# Antibody mutations against a Planctomycetota DUF4286 protein

The target was a DUF4286 family protein from Planctomycetota, possibly just one domain of it.

Target sequence: MNAPALYEVEATFADHTVAERWVRWMLDEHITEVCRCGATMGRLIRIDGEKVRYVAQYEFASPGQLENYLQHHAPRLRAEGASRFPLELVSYSRRTGIILRPGG

Starting antibody Fv: VH: QVQLQESGPGLVKPSETLSLTCTVSGGSIKKKPWSWIRQPPGKGLEWIGYIVDEEVIVYNPSLKSRVTISVDTAKNQFSLNLNSVTAADTAVYYCARGSYFSSGSYGFSNAIDVWGQGTPVTVSS VL: DIVMTQSPLSLPVTPGEPASMSCRSSQSLRASDGDNFLDWYLQKPGQSPQLLIYLASNRFSGVSDRFSGSGSGTNFTLKISRVEAEDVGVYYCMQNRRPPLTFGPGTKVDIK

The site spanned helical residues within R21–E33 and Q71–R84, plus the F85–L89 loop. Antibody residues carry H: (heavy) or L: (light), target residues have no prefix, and numbering is sequential along each chain. All structures and outcomes here were computed, not measured.

## H:Y100F

For H:Y100F, we'd expect weaker binding than the starting design's. In CDR-H3, the tyrosine had rested against S83 and P86 and hydrogen-bonded to the A82 backbone. Phenylalanine kept the packing but lost the bond, suggesting that the hydroxyl mattered. The starting design stayed.

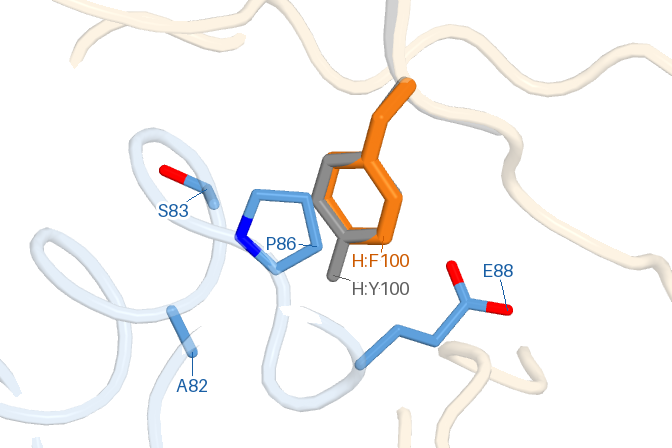
H:Y100F near A82, S83, P86 and E88, with the old side chain gray, the new one orange and target residues blue. Here and below, any dashes link polar atoms that lie close in one sampled model; the discussion ignores those that don't recur across predictions.

## H:V52L, H:S103T, H:Y106K and L:P99V

The model predicted impaired binding for this mutant, which was dropped. In CDR-H3, H:Y106 had lain against R24, W25 and D28, hydrogen-bonding to D28. Lysine only grazed R21, and is plausibly a poor fit among arginines. H:L52 shifted from L87 to A82, H:T103 lost a faint R21 contact, and L:V99 added a backbone bond to E80. Salt bridges to E88 and R94 also disappeared, so no single mutation could be blamed.

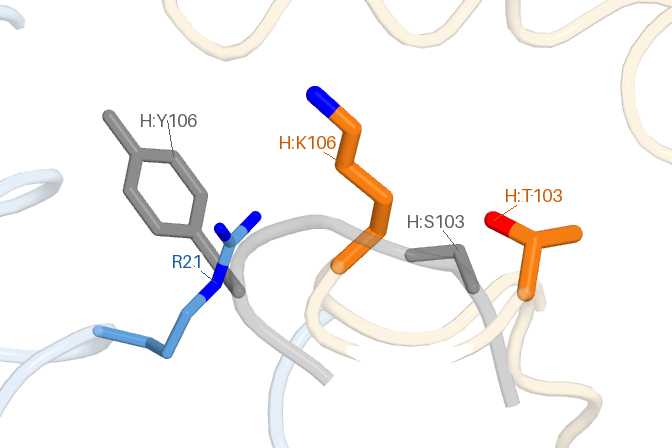
H:Y106K and H:S103T near R21, with the old binder laid onto the new pose.

## H:E55Q, H:S105P, L:S32A and L:R98L

Predicted engagement of the target fell sharply, and the mutant was discarded. The model could not place it reliably, leaving only the old contacts as clues. H:E55 had paired with R94, L:R98 with E80, and L:S32 had hydrogen-bonded to E29. Losing those polar partners together may have been too much, and proline could also have distorted CDR-H3.

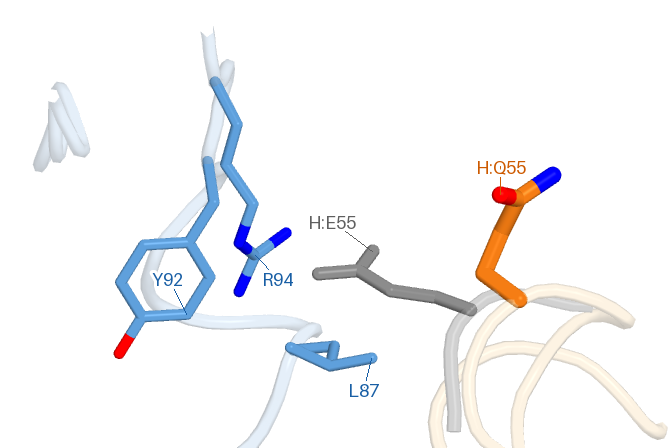
H:E55Q with L87, Y92 and R94, the mutant laid onto the earlier design's pose.

## L:P99F

My read on L:P99F: a gain in predicted affinity. This CDR-L3 proline had touched R76 and E80, while phenylalanine also reached A79 and S83. The larger ring likely covered more of the helix face. An unfavorable approach of L:R98 to R76 went away too, although H:V56 lost contact with R78. This became the best design so far.

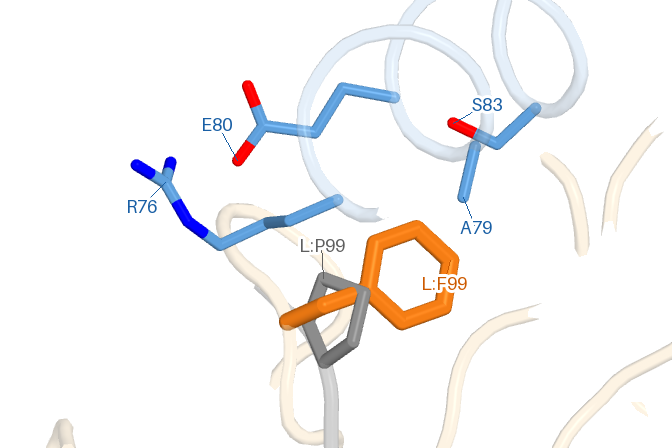
L:P99F beside R76, A79, E80 and S83.

## H:Y50L, H:E55T, H:F108Y and L:F60L

We'd expect this mutant to bind more strongly than the best design so far, and all four mutations were carried forward. In CDR-H3, H:Y108 kept the phenylalanine's backbone pairing with R84 and its packing against R84, P86 and L89, and added another hydrogen bond to R84. H:L50 gave up marginal contacts, H:T55 loosened its contact with L87, and position L:60 stayed off the interface. The extra bond is a tempting explanation, but H:F108Y was never tested alone.

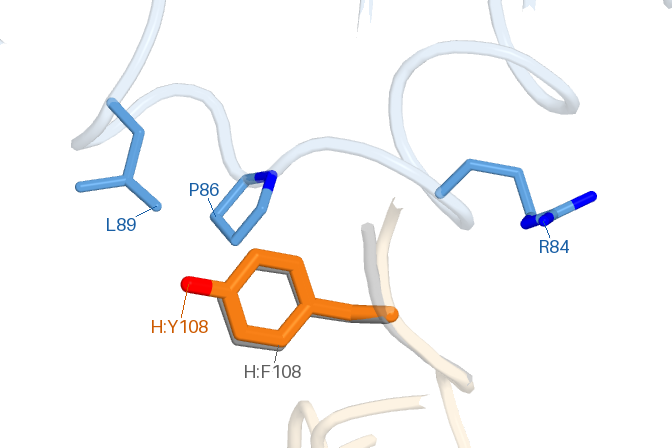
H:F108Y beside R84, P86 and L89.

## H:Y100L

The model predicted impaired binding for H:Y100L, so tyrosine stayed. Leucine touched only P86, losing both the A82 bond and the S83 packing. H:N110 gained a bond to the S83 backbone, and H:Y108 traded P86 for F85, evidently without making up the difference. As with phenylalanine, the missing hydroxyl was a likely cause.

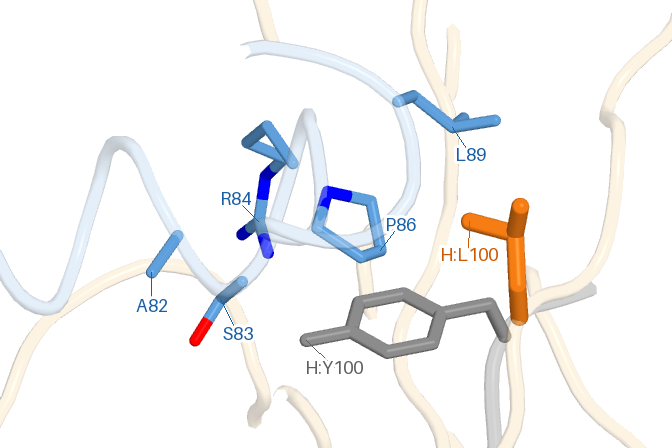
H:Y100L with A82, S83, R84, P86 and L89.

## H:I57T, H:Y100S, H:Y108D and L:R97A

Modelled engagement dropped steeply here, and nothing was kept. No trustworthy pose emerged. Both tyrosines that had covered P86 became small polar residues, and alanine could not replace the L:R97 salt bridge to E29. Those losses seem likelier causes than the change to peripheral H:I57, which had only brushed P75.

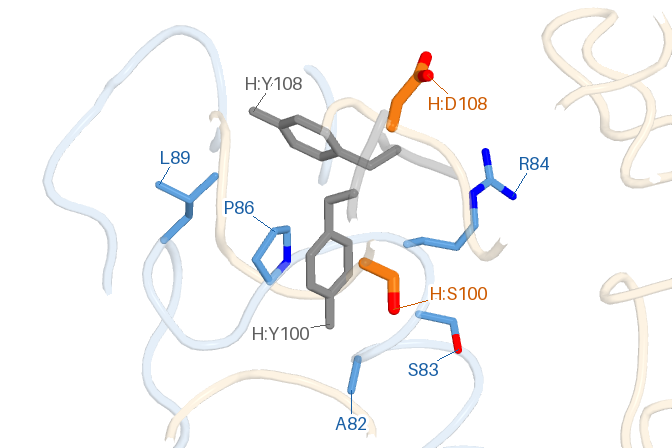
H:Y108D and H:Y100S with A82, S83, R84, P86 and L89, the mutant laid onto the earlier design's pose.

## H:V52R

My take on H:V52R: a loss in predicted affinity, so valine stayed. The CDR-H2 arginine still touched L87 and formed a salt bridge with E88. However, H:K32 lost its own bridge to E88, and H:V56 came off A82. The new charge appeared to replace an existing pairing, perhaps at the cost of crowding a long polar side chain into a nonpolar spot.

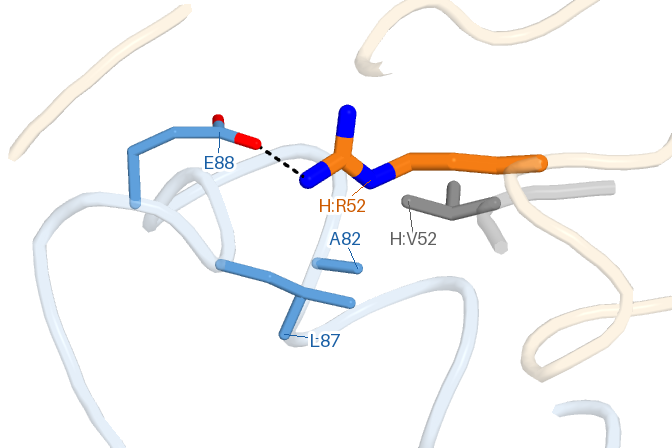
H:V52R near A82, L87 and E88.

## H:T55G, H:V56I, H:Y106D and L:R97Y

We'd expect weaker binding from this set than from the best design so far, and it was dropped. H:D106 only skimmed R21 and R24, where tyrosine had packed against R24 and W25, so an opposite charge seemed no substitute for the ring. L:Y97 lost the E29 salt bridge, H:G55 left the interface, and H:I56 traded A82 for L87. Any of these could have contributed.

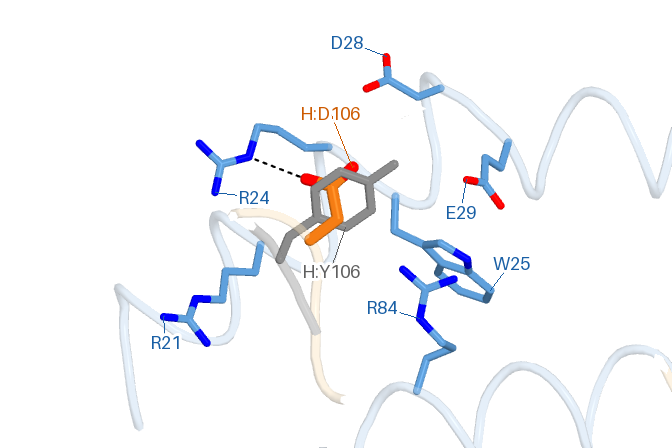
H:Y106D with R21, R24, W25, D28, E29 and R84.

## H:Y100F, H:Y108T, L:A31S and L:F99I

The prediction for this mutant was impaired binding, and it was set aside. H:F100 again lacked the A82 bond. H:T108 bonded to the R84 backbone and touched P86, but lost the backbone-to-backbone pairing and the packing on R84 and L89. L:I99 kept the ring's partners and added a backbone bond to E80, while L:S31 remained marginal. The CDR-H3 losses looked like the main suspects.

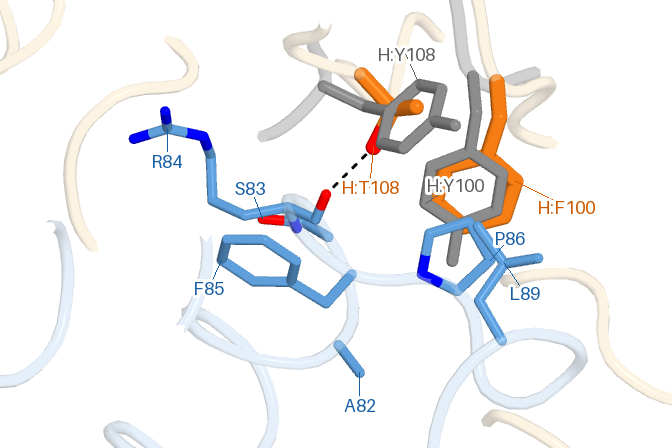
H:Y108T and H:Y100F against target residues A82–P86 and L89.

## H:V52F, H:I57V, H:N110L and L:S32D

Predicted engagement held about level, so the best design so far stood. H:F52 moved from L87 to A79, A82 and S83, while H:D53 and H:V56 took over L87. H:L110 still touched S83, and H:V57 stayed peripheral. L:D32 kept a backbone bond to E29 but lost the side-chain bond and put like charges together, and the H:K32–E88 bridge broke. New packing may have offset the polar losses.

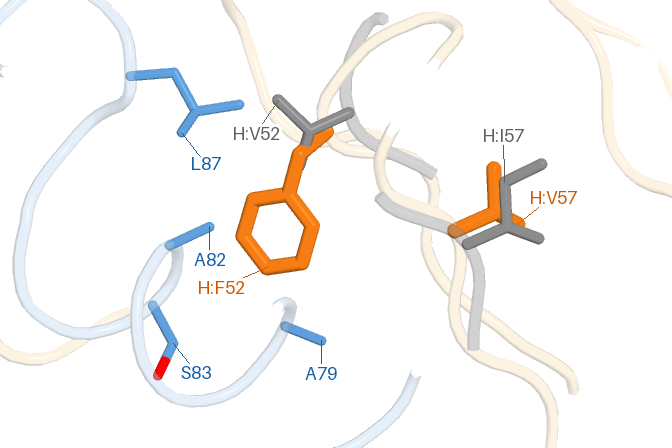
H:V52F and H:I57V with A79, A82, S83 and L87.

## H:D53S, H:Y108R, H:S109A and L:D33E

My read here: a drop in predicted affinity, so none of these mutations was retained. H:R108 preserved the backbone pairing with R84 and the P86 contact, but lost the extra bond and the packing against R84 and L89. L:E33 kept the salt bridge to R84 while coming close to the similarly charged E29. Positions H:53 and H:109 had made only faint contacts, which points tentatively to the other two.

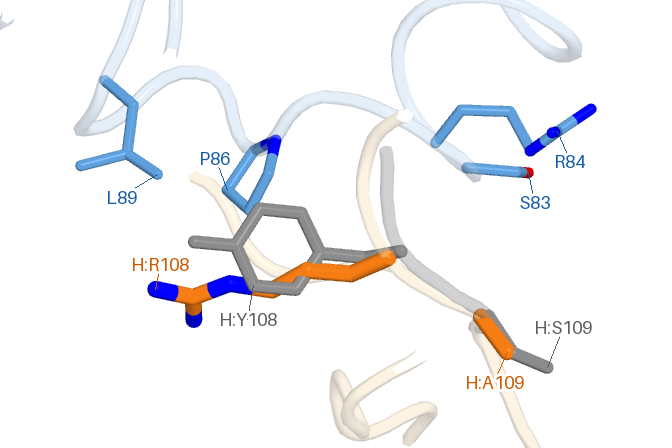
H:Y108R and H:S109A near S83, R84, P86 and L89.

## L:F99Y

For L:F99Y, we'd expect binding on par with the best design so far, and phenylalanine stayed. Tyrosine still covered A79 and E80, lost contact with R76, and made no new hydrogen bond. With no apparent partner, the hydroxyl seemed to offer nothing here.

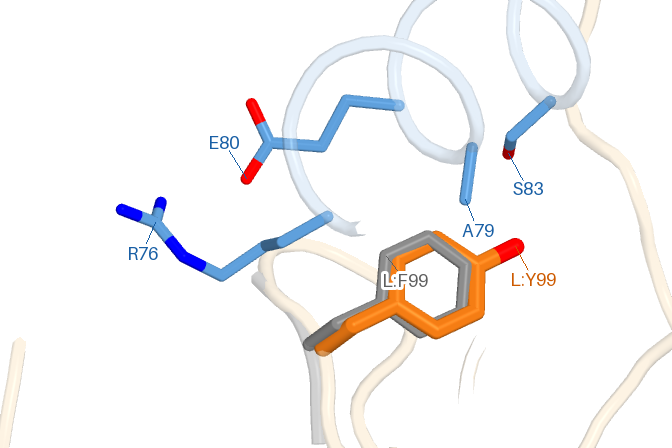
L:F99Y beside R76, A79, E80 and S83.

## H:V56L, H:I57T, H:G107Y and H:N110R

The model predicted severely impaired binding, and this mutant was dropped. H:Y107 reached W25, and H:R110 bridged to E80 and bonded to S83, but also sat near positive R84. H:L56 traded A82 for R78, while H:T57 remained marginal. Elsewhere, the H:K32–E88 bridge broke and H:V58 left A79. These mixed changes don't explain so large a drop, though replacing glycine may have strained CDR-H3.

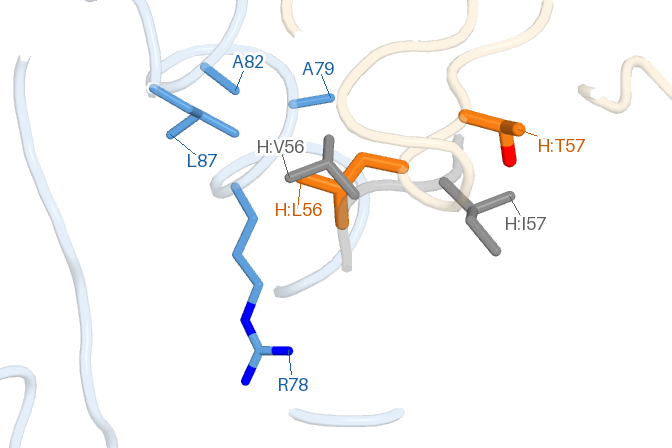
H:V56L and H:I57T near R78, A79, A82 and L87.

## The final design and what this target wants

The best design overall carried L:P99F, H:Y50L, H:E55T, H:F108Y and L:F60L. It was predicted to bind far better than the start, with a confidently modelled interface.

Final sequences: VH: QVQLQESGPGLVKPSETLSLTCTVSGGSIKKKPWSWIRQPPGKGLEWIGLIVDETVIVYNPSLKSRVTISVDTAKNQFSLNLNSVTAADTAVYYCARGSYFSSGSYGYSNAIDVWGQGTPVTVSS VL: DIVMTQSPLSLPVTPGEPASMSCRSSQSLRASDGDNFLDWYLQKPGQSPQLLIYLASNRLSGVSDRFSGSGSGTNFTLKISRVEAEDVGVYYCMQNRRFPLTFGPGTKVDIK

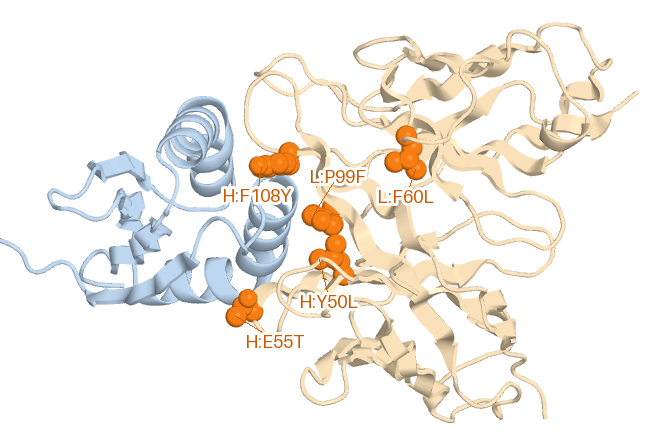
The whole final complex, with the target pale blue, the binder pale orange and side chains that differ from the start as orange spheres.

The predictions favored aromatic coverage of the helices and adjoining loop. The clearest cases were tyrosine at H:100, bonding to the A82 backbone, and phenylalanine or tyrosine at L:99, over A79 and E80. Evidence from combined mutations also supported H:Y108 against R84, P86 and L89, and H:Y106 against R24 and W25. A nonpolar residue at H:52 appeared to suit the A79–L87 patch.

Around that core, the favored design paired H:K32 with E88, L:D33 with R84, L:R97 with E29, and L:R98 with E33 and E80, though none of these residues was mutated alone. The predictions argued against removing the H:100 hydroxyl, putting arginine at H:52 and, less directly, swapping the CDR-H3 rings for small or charged side chains. A new salt bridge alone was no guarantee of better predicted binding.